# Designing a nanobody against a MerR family regulator

The target is a MerR family transcriptional regulator from Polaribacter, possibly a single domain of it.

Target sequence: MEYNIIASPLANSTYLQNIDYLEMHWSEKEVINFITKVSDIIIILKLSPETFKKWEKDKTIHKVEVLKQITLYYQIATKDVELLLFFNNLQDPNKLNEFLQ

Starting nanobody, numbered sequentially along the chain: QVQLQESGGGLVQAGGSLRLSCAAAGRTYRVQIMGWFRQAPGKEREFVGTMNLIGGSTYYADSVKGRFIISRDNAKNTVYLQMNSLKPEDTAVYYCAAGHNLSANSEEYYYWGQGTQVTVSS

Here is the predicted structure of the unmutated complex.
């Protein structure tokens, strides 16, 4: 079975925000690495979305470290995997709860 | 910042061919997809086709499938739209667009060219 991947508006905006962050504070190499790793993770999610661990605060949400600085949060539905947000791990952890409410 | 510039538009007779180019400049490493849209007078902008720059896969609107081909050069900074078997209904301003695709069903285009006119006469 292959899942459809759906990106929420917040997932799309935080994806771009993290690209901006990596470009400003790291390097072009880190931007390319991030984009490539997200692409690889999406391939896994299409086939085996249960692969990555559940978030402790809400077990319906899974998380996966894309880079040390950036974690992807997503949910699994019947035929879909919903990308919820790309969280920059250096942000205030209380922001994560606000985003995922 | 990514800048896109289209070229290759013009007047062509029905049944003819035209090749559009889209040159990307700036921080092109931020871009995962490059695609084409068109807008005819009095109509909404419509999707034509797109290429995923990771792996090179392409997708097309049904109205152009089999007639239009998206390709890129070896330098990977220019994308082409080869338009074959052109019809008067293909008359439009053609826009190049670039962005990302986090899902197979949702493309996000953030960078746009100014457009190039294609006119197909009967």
């Amino acid at each position: 079975m292959e899942y459809n991947i759906i990106a929420s508006p917040l997932a799309n905006s935080t994806y771009l925000q993290n690209i901006d962050y990596l470009e400003m504070h790291w390097s072009e190499k880190e931007v390319i690495n991030f984009i490539t790793k997200v692409s690889d993770i999406i391939i896994i999610l299409k086939l085996s979305p249960e692969t990555f661990k559940k978030w402790e605060k809400d077990k319906t949400i899974h998380k996966v470290e894309v880079l040390k600085q950036i974690t992807l949060y997503y949910q699994i539905a019947t035929k879909d995997v919903e990308l919820l947000l790309f969280f920059n791990n250096l942000q205030d952890p209380n922001k994560l709860n606000e985003f995922l409410q | 910042q990514v800048q896109l510039q289209e070229s290759g538009g013009g007047l062509v007779q029905a049944g003819g061919s035209l090749r559009l180019s889209c040159a990307a400049a700036g921080r092109t490493y931020r871009v995962q997809i490059m695609g084409w849209f068109r807008q005819a007078p009095g109509k909404e902008r419509e999707f034509v086709g797109t290429m995923n720059l990771i792996g090179g896969s392409t997708y097309y609107a049904d109205s152009v499938k089999g007639r239009f081909i998206i390709s890129r050069d070896n330098a990977k900074n220019t994308v082409y739209l080869q338009m074959n078997s052109l019809k008067p209904e293909d008359t439009a301003v053609y826009y190049c667009a670039a962005g990302h695709n986090l899902s197979a069903n949702s493309e996000e285009y953030y960078y746009w060219g100014q457009g190039t006119q294609v006119t197909v006469s009967s």

All structures and binding effects here come from computation, not measurement.

## Step 1

Q: How does the binder fare with isoleucine in place of Gln32 (CDR1) and aspartate in place of Tyr110 (CDR3)?

A: Predicted affinity falls, so the starting design remains the reference. Ile32 still touches target Tyr15 but lacks glutamine's hydrogen bond to it and its contact with Ile35. Asp110 gives up the hydrophobic contact with target Leu16. The binder shifts, and its new contacts apparently fail to compensate.

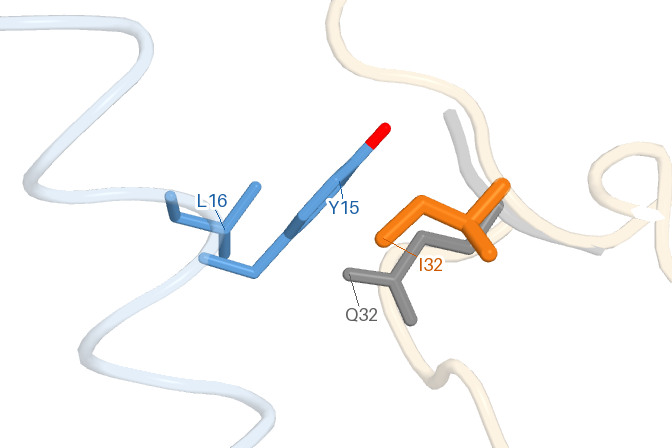
Isoleucine in place of Gln32 near target Tyr15 and Leu16, with the old side chain gray, the new orange and the target blue. These views use one predicted model apiece and draw its polar contacts as dashes; a bond that most other predictions lack is treated as absent in the text.

## Step 2

Q: What about leucine in place of Ile54, threonine in place of Gly55, aspartate in place of His100 and leucine in place of Ser103?

A: Predicted binding is reduced. In a shifted pose, CDR2's Leu54 and Thr55 reach target Tyr15 and Ile5, respectively, while Leu103 loses Ile5. His100 lay against target Tyr15 and Leu16 and hydrogen-bonded to Asn12; Asp100 only grazes Leu16. A carboxylate probably suits that hydrophobic surface poorly.

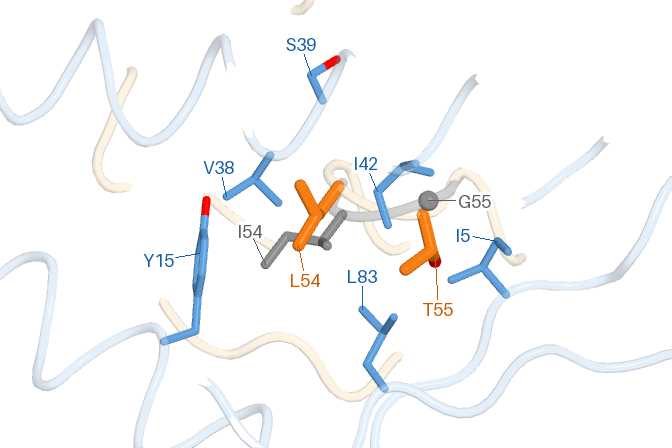
Leucine in place of Ile54 and threonine in place of Gly55, near target Ile5, Tyr15 and Ser39.

## Step 3

Q: What happens with serine in place of Arg27 (CDR1) and tyrosine in place of His100 (CDR3)?

A: Predicted binding is essentially unchanged, and the reference stays. Ser27 trades a salt bridge to target Glu23 for a hydrogen bond. Tyr100 keeps a ring against target Tyr15 and bonds to Asn12's backbone. Similar interactions seem to stand in for the old ones.

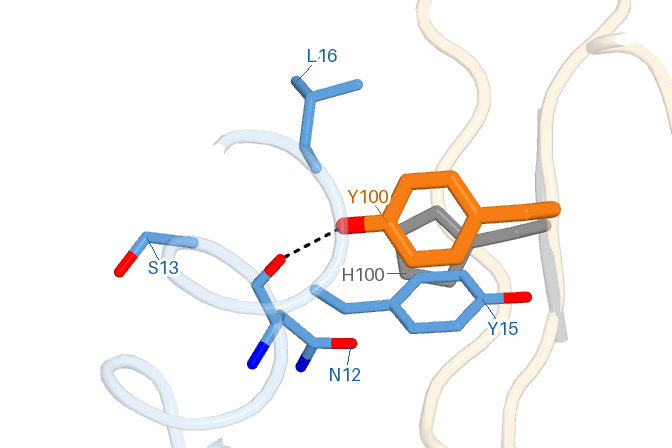
Tyrosine in place of His100, near target Asn12, Tyr15 and Leu16.

## Step 4

Q: What follows from methionine in place of Ile54 (CDR2) and isoleucine in place of Leu102 (CDR3)?

A: The pair is computed to be unfavorable. Leu102 nestled among target Ala7, Asn12, Tyr15, Ile42 and Phe86, but Ile102 has no lasting contact. The binder docks differently, with Met54 occupying part of that patch. Isoleucine branches nearer the backbone and may fit less well.

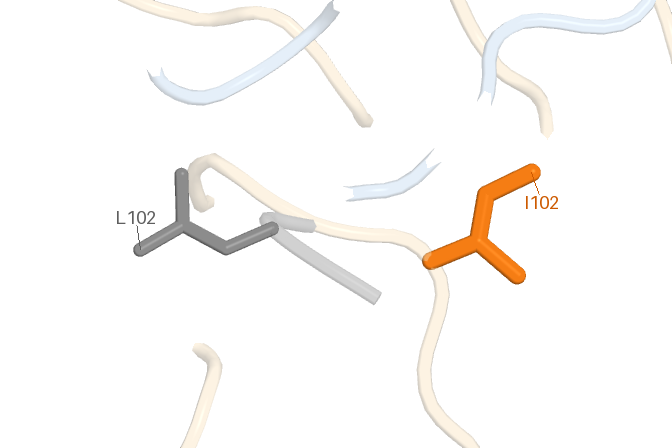
Isoleucine in place of Leu102, with no target residue close enough to draw.

## Step 5

Q: And phenylalanine in place of Tyr29 (CDR1), with leucine in place of Glu108 (CDR3)?

A: Predicted affinity falls. Phe29 keeps the ring's contacts with target Glu23, Glu28, Val31 and Ile32, and Leu108 still touches target Asn12. Each loses a hydrogen bond, to Glu23 and Asn12 respectively, which plausibly explains the decline.

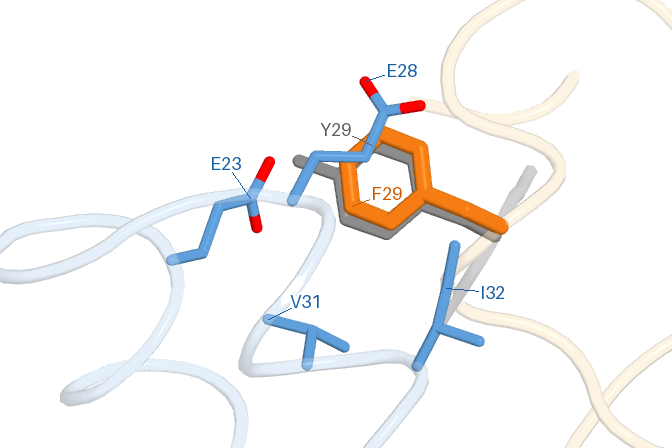
Phenylalanine in place of Tyr29, among target Glu23, Glu28, Val31 and Ile32.

## Step 6

Q: How does CDR1 respond to asparagine in place of Arg27, histidine in place of Arg30 and tryptophan in place of Gln32?

A: Predicted affinity falls sharply, and the binder cannot be placed reliably. Both arginines formed salt bridges with target Glu23, and Arg30 also with Asp20. Shorter, largely neutral residues would forfeit these, while tryptophan may crowd target Tyr15.

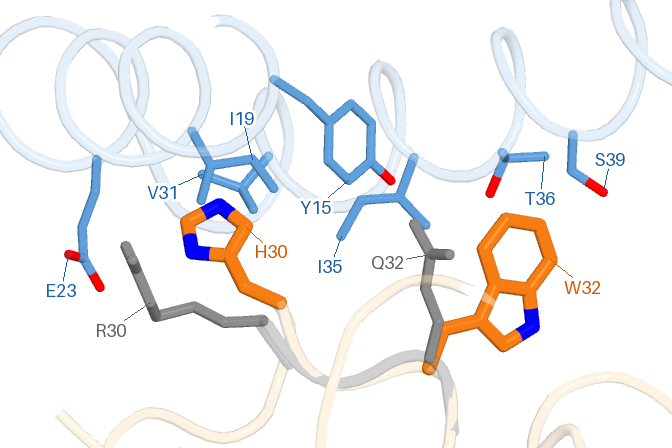
Tryptophan in place of Gln32 and histidine in place of Arg30, overlaid on the earlier pose near target Tyr15, Ile19 and Glu23.

## Step 7

Q: What comes of alanine in place of Gln32, histidine in place of Gly55, glutamate in place of Asn101 and serine in place of Asn105?

A: Predicted affinity rises, and this design becomes the reference. Where glycine offered nothing, CDR2's His55 hydrogen-bonds to target Ser39 and Asp40 and touches Ile43. Neighboring Ile54 settles against target Thr36 and Ser39. Ala32 loses the bond to target Tyr15, and Glu101 and Ser105 stay unengaged. The CDR2 contacts are a likely cause, though no mutation is tested alone.

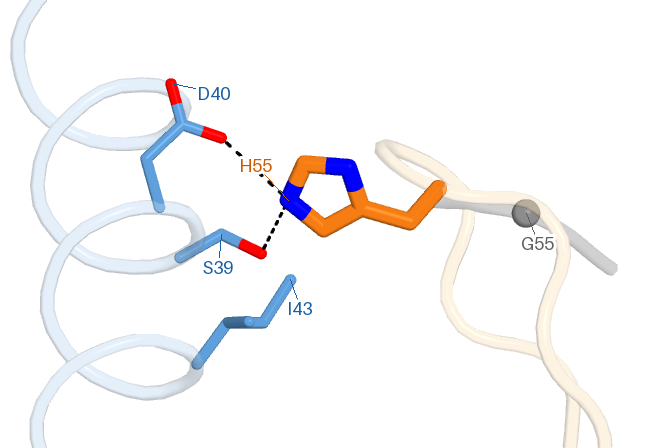
Histidine in place of Gly55, beside target Ser39, Asp40 and Ile43.

## Step 8

Q: What about valine in place of Tyr29 (CDR1) and proline in place of Leu102 (CDR3)?

A: Predicted binding is greatly reduced, with no dependable placement. Valine lacks the ring that covered target Val31 and Ile32 and the hydroxyl that bonded to Glu23. Proline constrains the loop and probably cannot reach target Leu83 and Phe86 as leucine did.

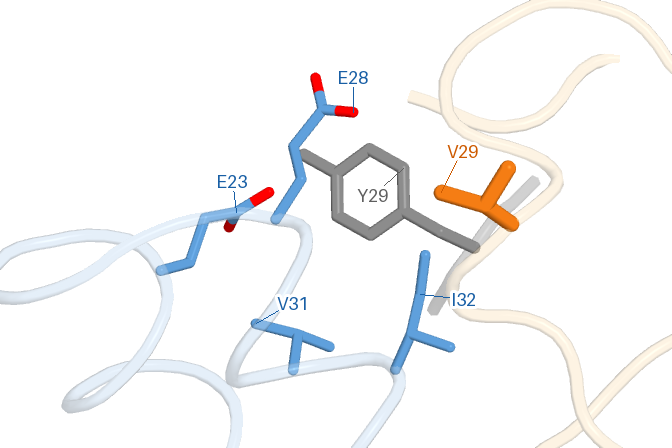
Valine in place of Tyr29, overlaid on the earlier pose near target Glu23, Glu28, Val31 and Ile32.

## Step 9

Q: How does CDR3 take tryptophan in place of Gly99, alanine in place of Ser103 and asparagine in place of Ser106?

A: The set is expected to enhance affinity and is carried forward. None of the new residues engages firmly, and position 103 loses target Ile5 and Ile6. However, binder Glu101 now hydrogen-bonds to target Ser39 and rests against Ile42, suggesting a benefit from reshaping the loop.

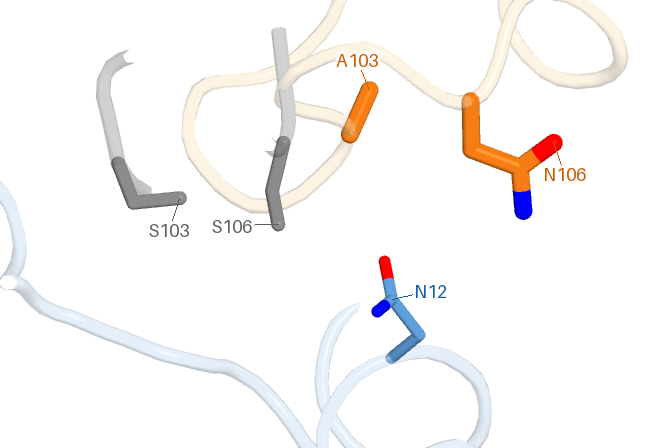
Alanine in place of Ser103 and asparagine in place of Ser106, near target Asn12.

## Step 10

Q: What is the effect of phenylalanine in place of Ile33 (CDR1) and glycine in place of Ala104 (CDR3)?

A: Predicted binding is improved, and both mutations join the reference. Neither position holds a target contact before or after, but binder Leu102 gains a backbone hydrogen bond to target Asn12. Glycine's flexibility or phenylalanine's bulk may adjust CDR3 indirectly.

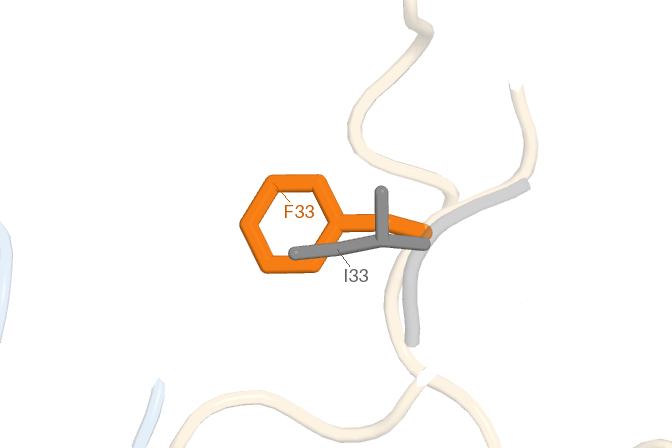
Phenylalanine in place of Ile33, with no target residue close enough to draw.

## Step 11

Q: What happens with threonine in place of Tyr29, lysine in place of His55 and tyrosine in place of Leu102?

A: Predicted affinity drops steeply, and the binding mode becomes uncertain. An anchor changes in every CDR. Threonine may be too short to bond to target Glu23, lysine may not reproduce histidine's bonds to Ser39 and Asp40, and tyrosine may overfill leucine's site.

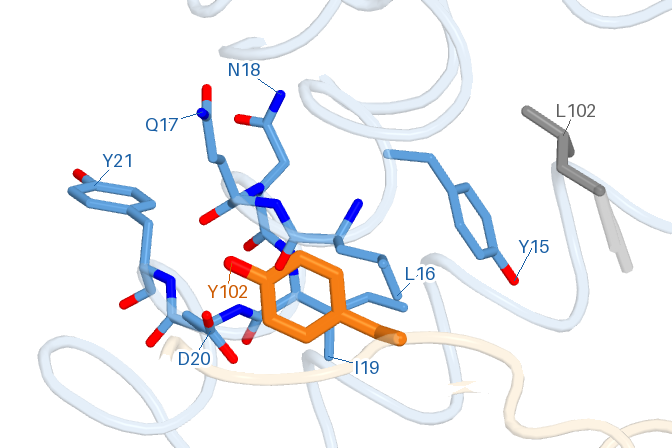
Tyrosine in place of Leu102, overlaid on the earlier pose near target Tyr15, Leu16 and Ile19.

## Step 12

Q: And proline in place of Ile54 (CDR2), with aspartate in place of Glu101 (CDR3)?

A: These are computed to be strongly unfavorable. Pro54 loses target Ile35. The shorter Asp101 still bonds to target Ser39 but misses Ile42, and binder Leu102 loses target Ala11 and Leu83. Side-chain reach appears to matter even when a hydrogen bond survives.

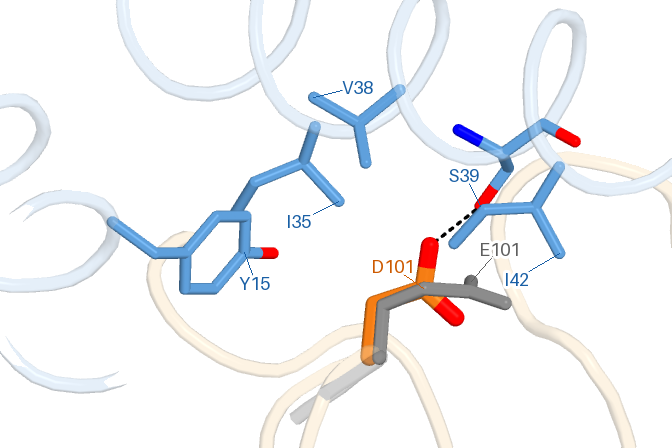
Aspartate in place of Glu101, near target Ser39 and Ile42.

## Step 13

Q: What results from lysine in place of Tyr29, methionine in place of Arg30, valine in place of Leu102 and valine in place of Tyr109?

A: Predicted affinity falls a long way. The pose shifts, and Lys29 gains a salt bridge to target Glu28 but abandons Glu23, Val31 and Ile32. Met30 loses both of arginine's salt bridges. In CDR3, Val102 loses target Ala7, Ala11 and the backbone bond, while Val109 loses Leu16. One new charge pair apparently cannot repay so much.

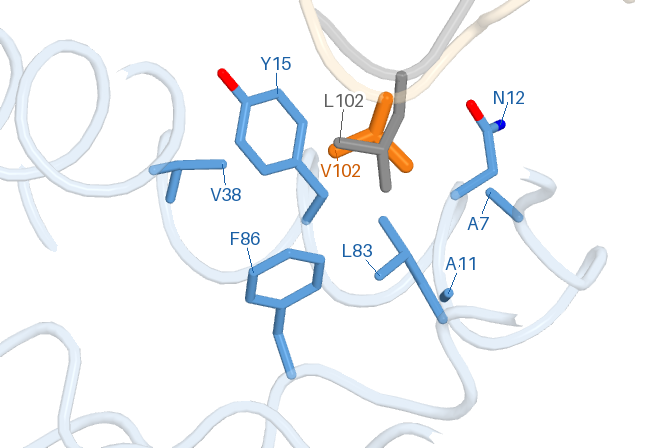
Valine in place of Leu102, near target Asn12, Tyr15, Leu83 and Phe86.

## Step 14

Q: How does the binder do with asparagine in place of Tyr29, asparagine in place of Leu102 and arginine in place of Tyr109?

A: The trio is expected to reduce affinity greatly. The binder adopts another pose, and all three positions disengage. The old side chains covered largely hydrophobic target patches, around Val31, Phe86 and Leu16 respectively, which polar replacements probably suit poorly.

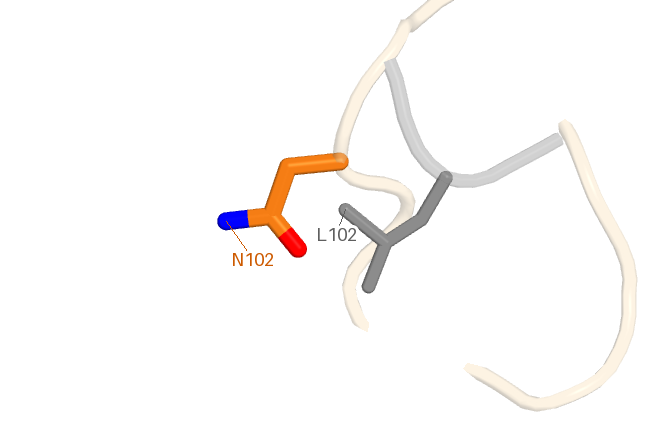
Asparagine in place of Leu102, with no target residue close enough to draw.

## Step 15

Q: What about phenylalanine in place of Tyr29 (CDR1) and lysine in place of Tyr109 (CDR3)?

A: Predicted binding is reduced. Phe29 again keeps its ring contacts but cannot bond to target Glu23. Tyr109 lay against target Asn12 and Leu16, whereas Lys109 only brushes Asn12. Either loss could be responsible.

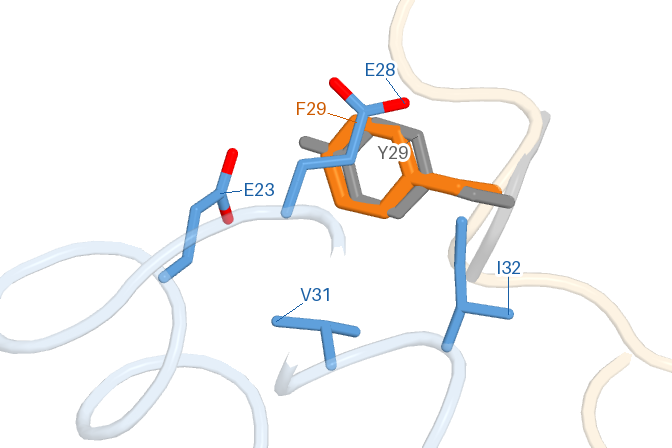
Phenylalanine in place of Tyr29, beside target Glu23, Glu28, Val31 and Ile32.

## Step 16

Q: What follows from serine in place of Arg27, glycine in place of Glu101 and methionine in place of Leu102?

A: Predicted affinity falls heavily. Ser27 loses the salt bridge to target Glu23, and Gly101 gives up Ser39 and Ile42. Met102 retains most of leucine's neighbors but loses target Ala11 and the backbone bond to Asn12. Ser27 was tolerated in step 3, so the CDR3 mutations are likelier causes.

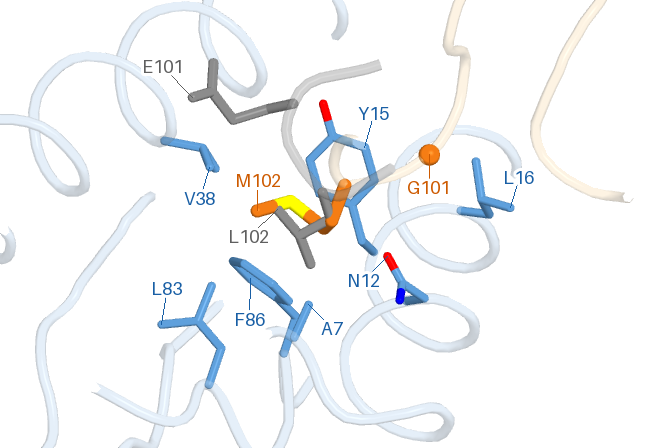
Methionine in place of Leu102 and glycine in place of Glu101, near target Asn12, Tyr15 and Phe86.

## Step 17

Q: What happens with glycine in place of His55, aspartate in place of Ser57 and aspartate in place of His100?

A: The combination is computed to be highly unfavorable, leaving no trustworthy pose. Gly55 has no side chain to bond to target Ser39 and Asp40, and Asp100 would bring charge to target Tyr15 and Leu16. Ser57 had no stable contact, but aspartate there might repel target Asp40.

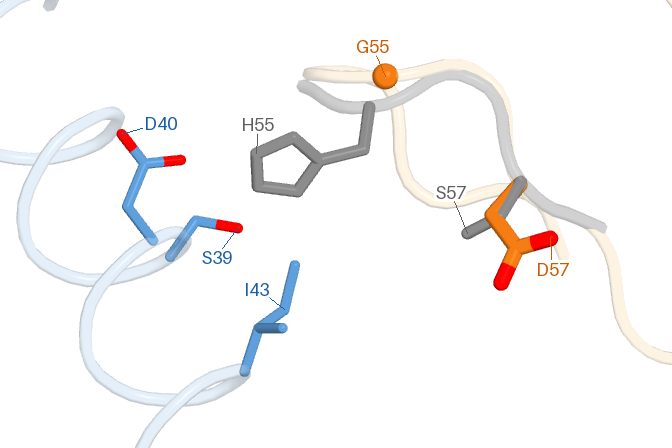
Glycine in place of His55 and aspartate in place of Ser57, overlaid on the earlier pose near target Ser39, Asp40 and Ile43.

## What the predictions favor

The best design combines the mutations of steps 7, 9 and 10. Its interface is modelled with confidence, and its predicted binding is far better than the starting design's.

Final sequence: QVQLQESGGGLVQAGGSLRLSCAAAGRTYRVAFMGWFRQAPGKEREFVGTMNLIHGSTYYADSVKGRFIISRDNAKNTVYLQMNSLKPEDTAVYYCAAWHELAGSNEEYYYWGQGTQVTVSS

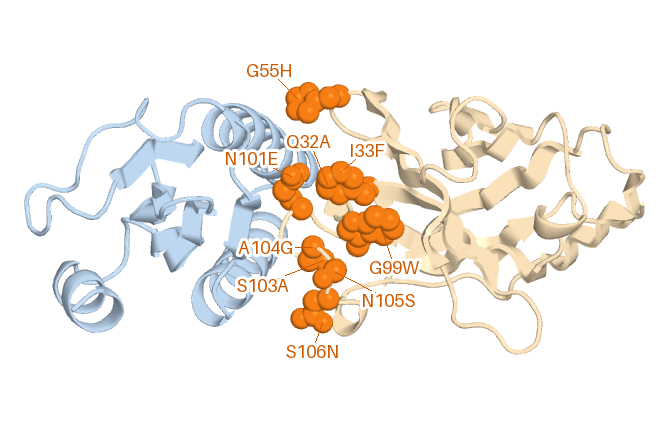
The final complex, with the target pale blue, the binder pale orange and side chains that differ from the start as orange spheres.

Mutations always came in groups, so individual preferences are inferred. In CDR1, the predictions favor Tyr29, with its ring against target Val31 and Ile32 and its hydroxyl at Glu23, and a positive Arg30 facing target Asp20 and Glu23. Arg27 adds a salt bridge but seems more replaceable.

In CDR2, they favor hydrophobic Ile54 against target Ile35 and Thr36, and His55 hydrogen-bonding to target Ser39 and Asp40.

In CDR3, they favor Leu102 in the hydrophobic patch of target Ala7, Ala11, Tyr15, Leu83 and Phe86, and Glu101, long enough to meet target Ser39 and Ile42. Rings at binder positions 100 and 109 suit the surface around target Tyr15 and Leu16. Residues outside the interface may help position this loop.

The predictions argue against aspartate at binder position 100, shortening Glu101, removing the charge of Arg30, and replacing Tyr29 or Leu102, even with close chemical relatives.